A phenylalanine on a β-strand, lying beside an alanine-bearing face of a helix, marks the site considered here on a DUF4440 domain-containing protein from Actinomycetes. All structures and outcomes below are computational predictions, and none has been tested experimentally.

The target sequence is MGVTIAGKTHRACGPANRGRTMATEITADETARSDEAAARGVVDRVNAAWAAHDADAFADAYTEDATMVLSGDRYFTGRETIRAALIQEFQSRHRGTHLLADIVDVRFIGPDAAVLITEGGVLVPGETVPAEERAIRATWTLARQGGEWFIAAYQNTRNVDGKLPGA

The starting minibinder, 79 residues long, is GIEFIKYNTIPDVKTRRKALKDPKKMKKRYKGFMKYLNTMESLYLADPDDTKEELKQVRKEKKMLKKSYKKLKKEAKKQ

Here is the predicted structure of the unmutated complex.
């Protein structure tokens, strides 16, 4: 019976510091898992918005003053500019596409700030991986505002055959 | 690939009705779209020989957006 001997072992544990420590550790673990799930959920929201071609849902994943830096020297600042860009793109070159964004790294840099690294790219109909010329790696800087996580800054780079210095 | 989507989604019916009820949001949306179009115009101006049609389209869209916003502003004041 672990009750009596285990209970007597609990008596040997002395003050309730262990119980308080255990409750704190469980709560900290639950908070850390919740925060990571919420941060990863931002990528899911963006992927779902893209699949639905929903520029409103896409833009609402960003902070009001967010930045977006994309290939072709495209630099968009502000949620409403990002919304406008996606309205146009979902009616043109992104029509019918999906977004692949596999999270390869999640790093919290504060209680309200995180950095994600993703790999993927735009999937045209029939693809499960992007063509090499469309493959990207991206950095997502996330901010927690009002208990929710948003993208404060996004930047990607293409995994193209770049020439290394001295090539 | 050189086709540009005509900017005729502002206002769509739902966006227009929402904008008429919230002039501050309508102004933010207009400013965001104009900023996007200005950004694209600047990119096209950097290589005008290769972007002649894109420049024409962006400039047309800017005129249409200004006209649409002016009309919505008038309607909002009448309500």
């Amino acid at each position: 019976m672990g009750v009596t001997i285990a209970g007597k072992t609990h008596r040997a544990c002395g003050p309730a510091n262990r119980g308080r420590t255990m409750a704190t550790e469980i709560t900290a673990d639950e908070t850390a898992r919740s925060d990571e799930a919420a941060a990863r959920g931002v990528v899911d929201r963006v992927n779902a918005a893209w699949a639905a071609h929903d520029a409103d849902a896409f833009a609402d994943a960003y902070t009001e003053d967010a930045t977006m830096v994309l290939s072709g020297d495209r630099y968009f600042t502000g949620r409403e500019t990002i919304r406008a860009a996606l309205i146009q793109e979902f009616q043109s070159r992104h029509r019918g596409t999906h977004l692949l964004a596999d999270i390869v790294d999640v790093r919290f840099i504060g209680p309200d700030a995180a950095v994600l690294i993703t790999e993927g790219g735009v999937l045209v109909p029939g693809e499960t991986v992007p063509a090499e010329e469309r493959a990207i790696r991206a950095t997502w800087t996330l901010a927690r505002q009002g208990g929710e996580w948003f993208i404060a800054a996004y930047q990607n780079t293409r995994n193209v055959d770049g020439k290394l210095p001295g090539a | 690939g050189i086709e540009f989507i005509k900017y005729n989604t502002i206002p769509d019916v739902k966006t227009r009705r929402k904008a008429l009820k919230d002039p501050k949001k309508m102004k933010k949306r207009y400013k965001g779209f104009m900023k996007y179009l200005n950004t694209m115009e600047s990119l096209y101006l950097a290589d005008p020989d290769d972007t002649k049609e894109e420049l024409k389209q962006v400039r047309k869209e800017k005129k249409m957006l200004k006209k649409s916003y002016k009309k919505l502003k008038k309607e909002a004041k009448k309500q």

Initially, the binder engages through helix 2. Its Y36, T39 and M40 gather around that phenylalanine, target F76, while its K28 and R29 reach acidic side chains. Each design is made from, and compared with, the best one so far, called the template.

The first design is Y7P+F33I+K35Y. Binder Y7 has no stable contact, F33 rests against target A84 and I87, and K35 hydrogen-bonds to target T77. Predicted affinity is far lower, and the binder cannot be placed reliably. Proline may disrupt helix 1, or the other substitutions may spoil the fit of helix 2.

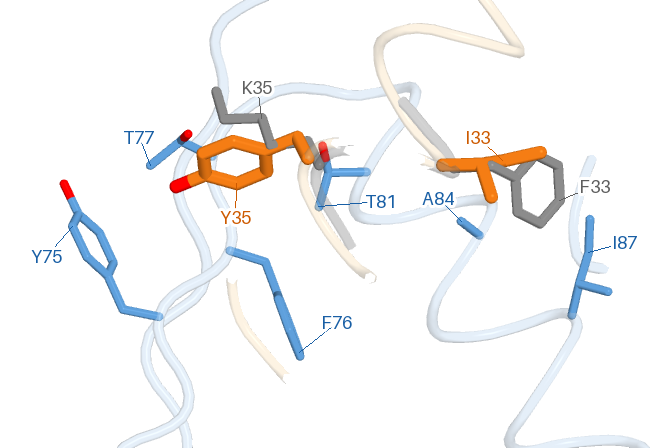
F33I and K35Y are overlaid on the template pose near target T77, A84 and I87, with old side chains gray, new ones orange and target residues blue. Dashes in these pictures mark polar contacts in a single prediction; a bond that most other predictions lack is treated as absent in the text.

I5V+L43D alters a binder isoleucine without lasting contacts and a leucine that lies against target D73 and R74. The pair is predicted to be very harmful. No dependable pose emerges, perhaps because aspartate replaces nonpolar packing with a negative charge beside target D73.

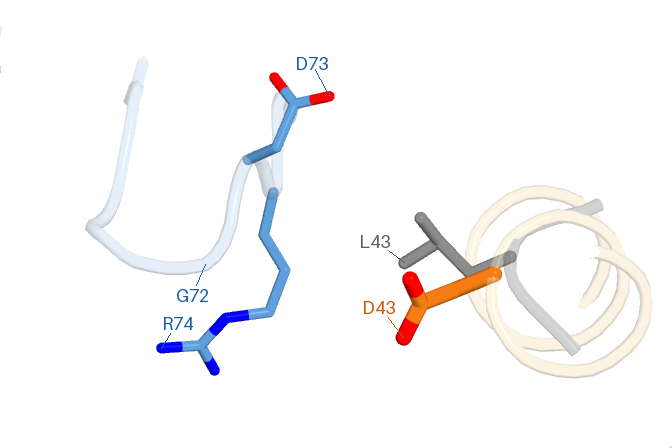
L43D is shown with target G72, D73 and R74.

In I5T+K28M, the same isoleucine changes along with the lysine that forms a salt bridge to target E64. This is predicted to diminish binding greatly, leaving the binding mode uncertain. Loss of the charge pair is a plausible cause, although threonine could also destabilize helix 1.

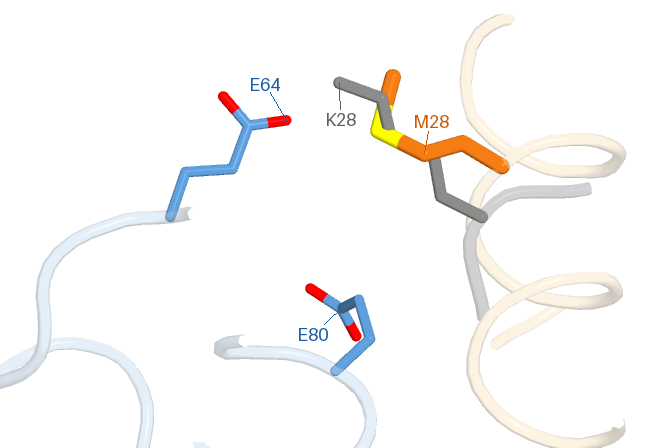
K28M is overlaid on the template pose near target E64 and E80.

R29E+Y36W+T39F spans much of the interface. Binder R29 pairs with target D56 and E80, Y36 contacts target F76, A84, A85 and Q88, and T39 also meets F76. Predicted affinity falls steeply, with no credible placement. Glutamate would face an acidic patch, and the larger rings may crowd each other.

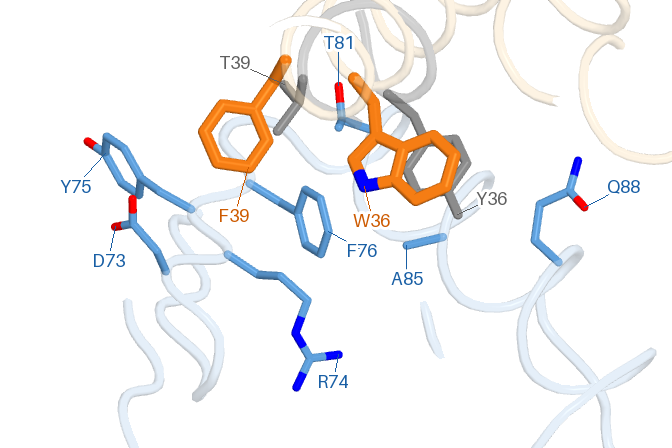
Y36W and T39F are superimposed on the template pose around target F76, A85 and Q88.

Of the residues replaced in R16L+K35N+Q57N, only K35 touches the target consistently, through hydrogen bonds to its T77. The combination is predicted to be helpful and becomes the template. In a different pose, binder L16 lies on target A84 and I87, while N35 retains the bonds to target T77 and also reaches T81. Binder N57 has no steady partner. Added nonpolar burial and hydrogen bonding may both contribute.

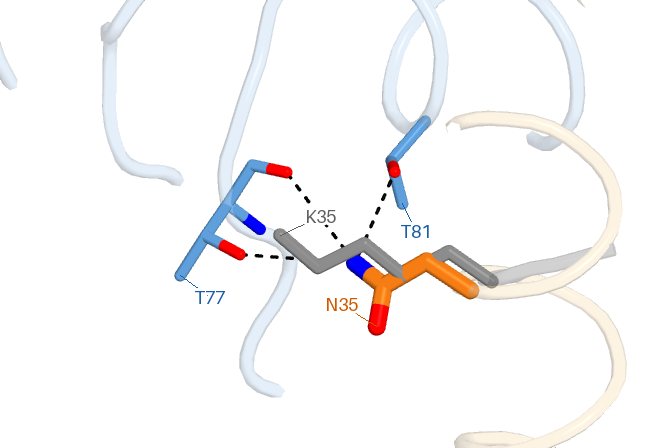
K35N is shown with target T77 and T81.

K28Y+R29Y replaces the basic residues that bridge to target E64 (from K28) and to D56 and E80 (from R29). Predicted affinity is much lower, and the complex is poorly defined. Tyrosine cannot form salt bridges, which suggests that bulk is no substitute for positive charge here.

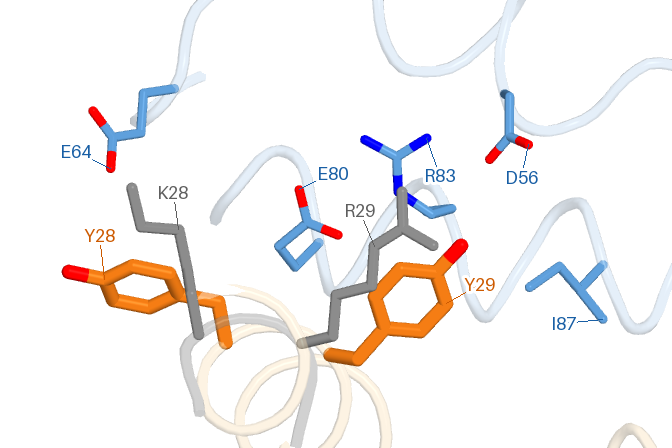
K28Y and R29Y are overlaid on the template pose near target D56, E64 and E80.

T39L+E61M changes the threonine against target F76 and a helix 3 glutamate that grazes target Q88. It is predicted to boost binding and is carried forward. Binder L39 still meets F76, plausibly offering the ring a more hydrophobic partner, and M61 remains marginal. The pose shifts, bringing binder P11 and the backbone of D12 to target Q91. Some contacts lapse, including the bridge from binder R29 to target D56, so the gain may reflect the whole rearrangement.

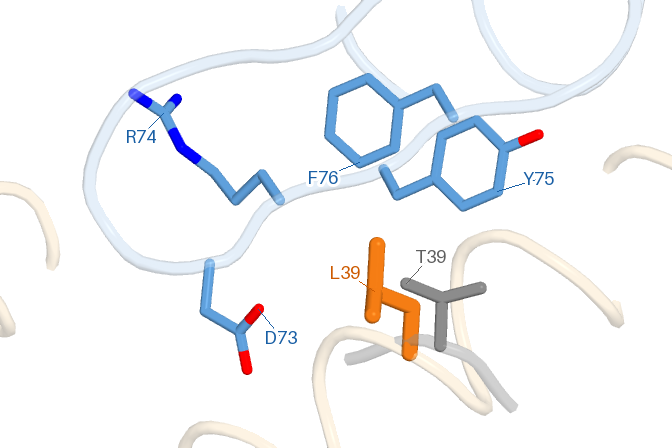
T39L is shown beside target residues D73 to F76.

In L16D+Y36N, the outgoing leucine covers target A84, I87 and Q88, and the tyrosine spans target F76, A84, A85 and Q88. The substitutions are predicted to be severely harmful, and no reliable pose remains. Short polar side chains probably cover this largely nonpolar surface poorly and are costly to strip of water.

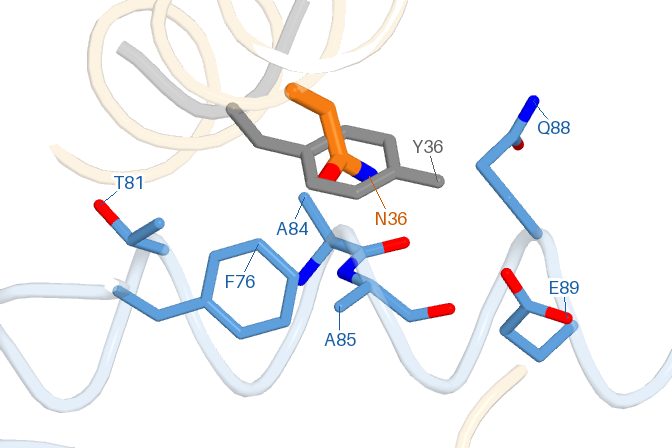
Y36N is superimposed on the template pose among target F76, A84, A85 and Q88.

Y7D+P11H modifies helix 1, where Y7 brushes target R93 and P11 sits against target Q88 and Q91. Predicted affinity is lower. Binder D7 only skims target S92 and R93, while H11 keeps Q88 but loses Q91. The backbone hydrogen bond from binder D12 to Q91 also disappears, suggesting that this helix is less well seated.

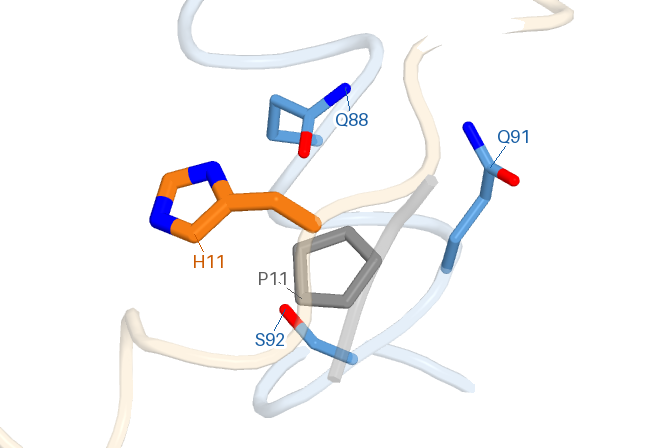
P11H is shown with target Q88, Q91 and S92.

R29E+G32N replaces the arginine paired with target E80 and the glycine whose backbone hydrogen-bonds to target T81. A large loss of binding is predicted, with no trustworthy arrangement of the chains. Glutamate may be repelled by E80, and a side chain at position 32 may obstruct the close approach of the helix.

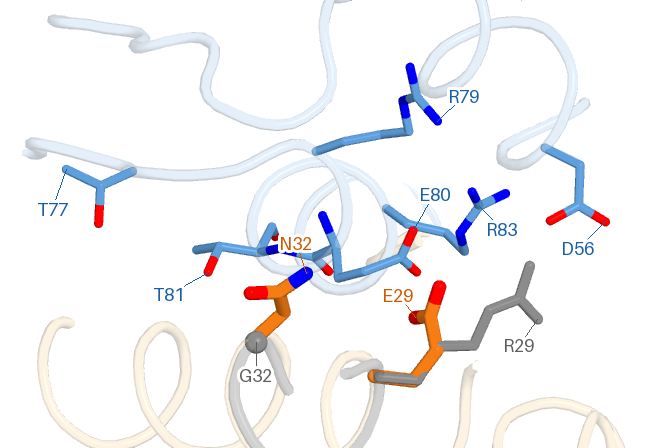
R29E and G32N are overlaid on the template pose near target E80, T81 and R83.

D12L+L39V exchanges the aspartate whose backbone bonds to target Q91 and the leucine on target F76. Predicted affinity is higher, making this the template. With a shift in pose, binder L12 settles on target A84 and I87, L16 withdraws, and V39 stays on F76. Binder K18 also gains a salt bridge to target D56. Leucine likely suits the nonpolar patch, although its effect cannot be separated from that of the smaller valine.

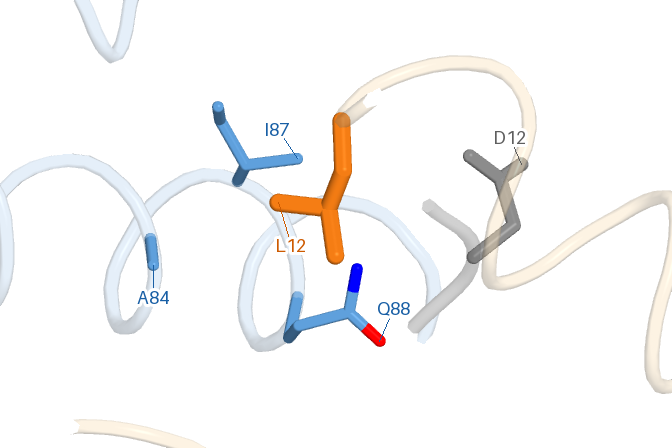
D12L is shown near target A84, I87 and Q88, with the earlier binder laid onto the new pose.

F33K+Y36T+M40N alters the middle of helix 2. Binder F33 now lies along target E80, R83 and A84, Y36 reaches from target F76 to the neighboring helix, and M40 also contacts F76. The design is predicted to diminish binding sharply and cannot be positioned with confidence. Replacing these large side chains with polar ones probably removes much of the hydrophobic center of the interface.

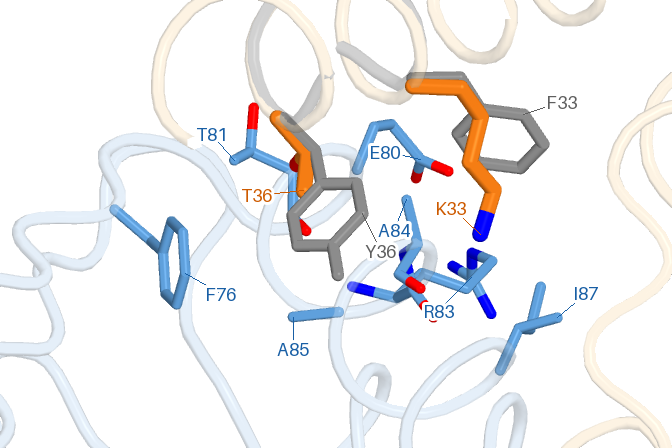
F33K and Y36T are overlaid on the template pose near target F76, E80, R83 and A84.

L12M+K28Y changes the leucine on target A84 and I87 and the lysine paired with target E64. Predicted affinity drops far below that of the template. Binder M12 contacts target Q88 instead, and Y28 scarcely reaches target E80. Either the vacated patch or the missing salt bridge could be responsible.

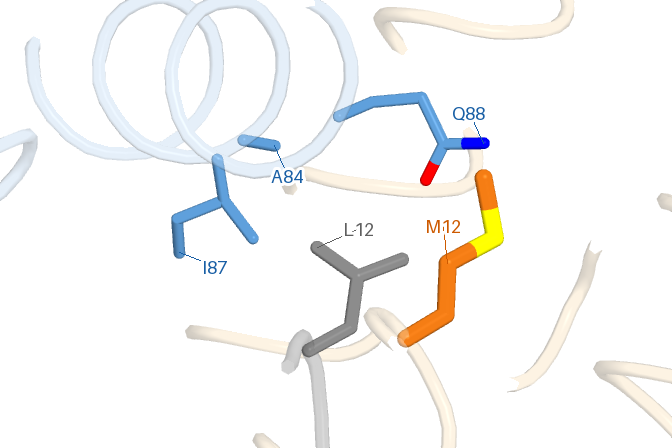
L12M is shown with target A84, I87 and Q88.

L12S+Y36F replaces that leucine together with the tyrosine touching target F76, T81, A84, A85 and Q88. It is predicted to be strongly harmful. Binder F36 keeps these partners except T81, but S12 has no persistent contact. The pose shifts, drawing binder Y7 to target Q88 and E89 while parting binder K18 from target D56. Lost leucine packing seems a likely cause, though the tyrosine hydroxyl may also matter.

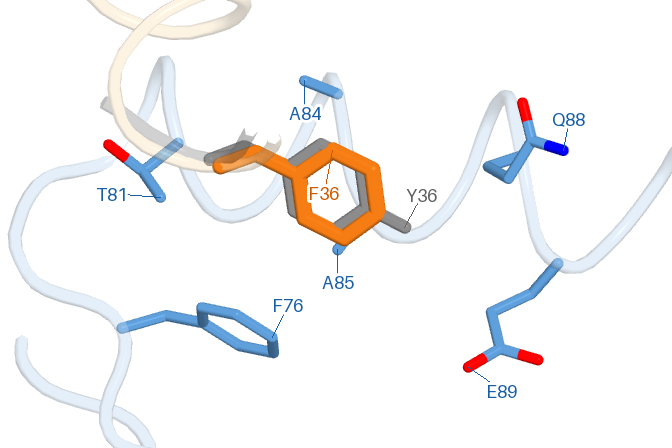
Y36F is shown among target F76, T81, A84, A85 and Q88.

In L16K+N35D, the leucine has no steady contact in the current template, and the asparagine hydrogen-bonds to target T81. Predicted affinity is much lower. Binder D35 touches T81 without that bond, possibly because its side chain cannot donate one. Binder K16 does not engage the target, yet nearby L12 leaves target A84 and I87, an effect the direct contacts do not explain.

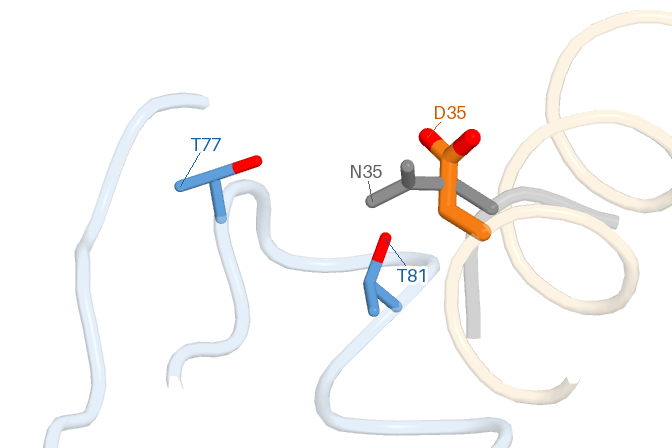
N35D is shown with target T77 and T81.

The best design overall is therefore the template produced by D12L+L39V. It differs from the start by D12L+R16L+K35N+T39V+Q57N+E61M, and has far higher predicted affinity and a confidently modelled interface.

Its sequence is GIEFIKYNTIPLVKTLRKALKDPKKMKKRYKGFMNYLNVMESLYLADPDDTKEELKNVRKMKKMLKKSYKKLKKEAKKQ

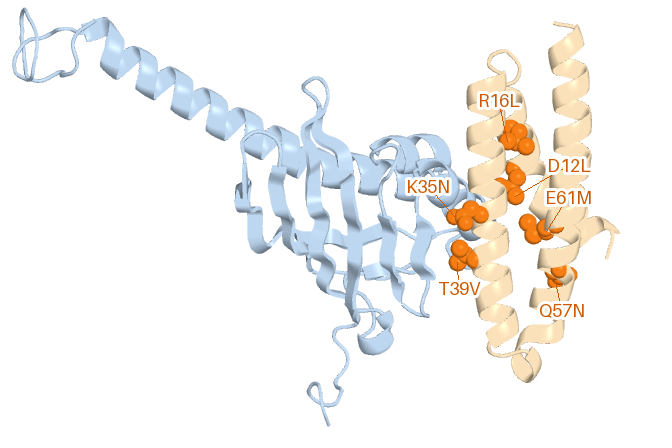
The final complex is shown with the target pale blue, the binder pale orange and side chains that differ from the start as orange spheres.

For this target, the predictions favor a hydrophobic center with polar and charged partners around it, although no substitution is tested alone. Target F76 is covered by binder Y36, M40 and an aliphatic residue at position 39, with binder L43 alongside on target D73 and R74. The target helix bearing A84 and I87 is best matched by leucine at binder position 12 and aromatic rings at 33 and 36, supported by P11 and T15. Target T81 is served by the backbone of binder G32 and a neutral amide at position 35. Basic residues at binder positions 18, 28 and 29 complement target D56, E64 and E80, respectively. The predictions disfavor designs that remove the positive charges at 28 and 29, put acids at 29, 35 or 43, or exchange the central nonpolar and aromatic side chains for small polar ones.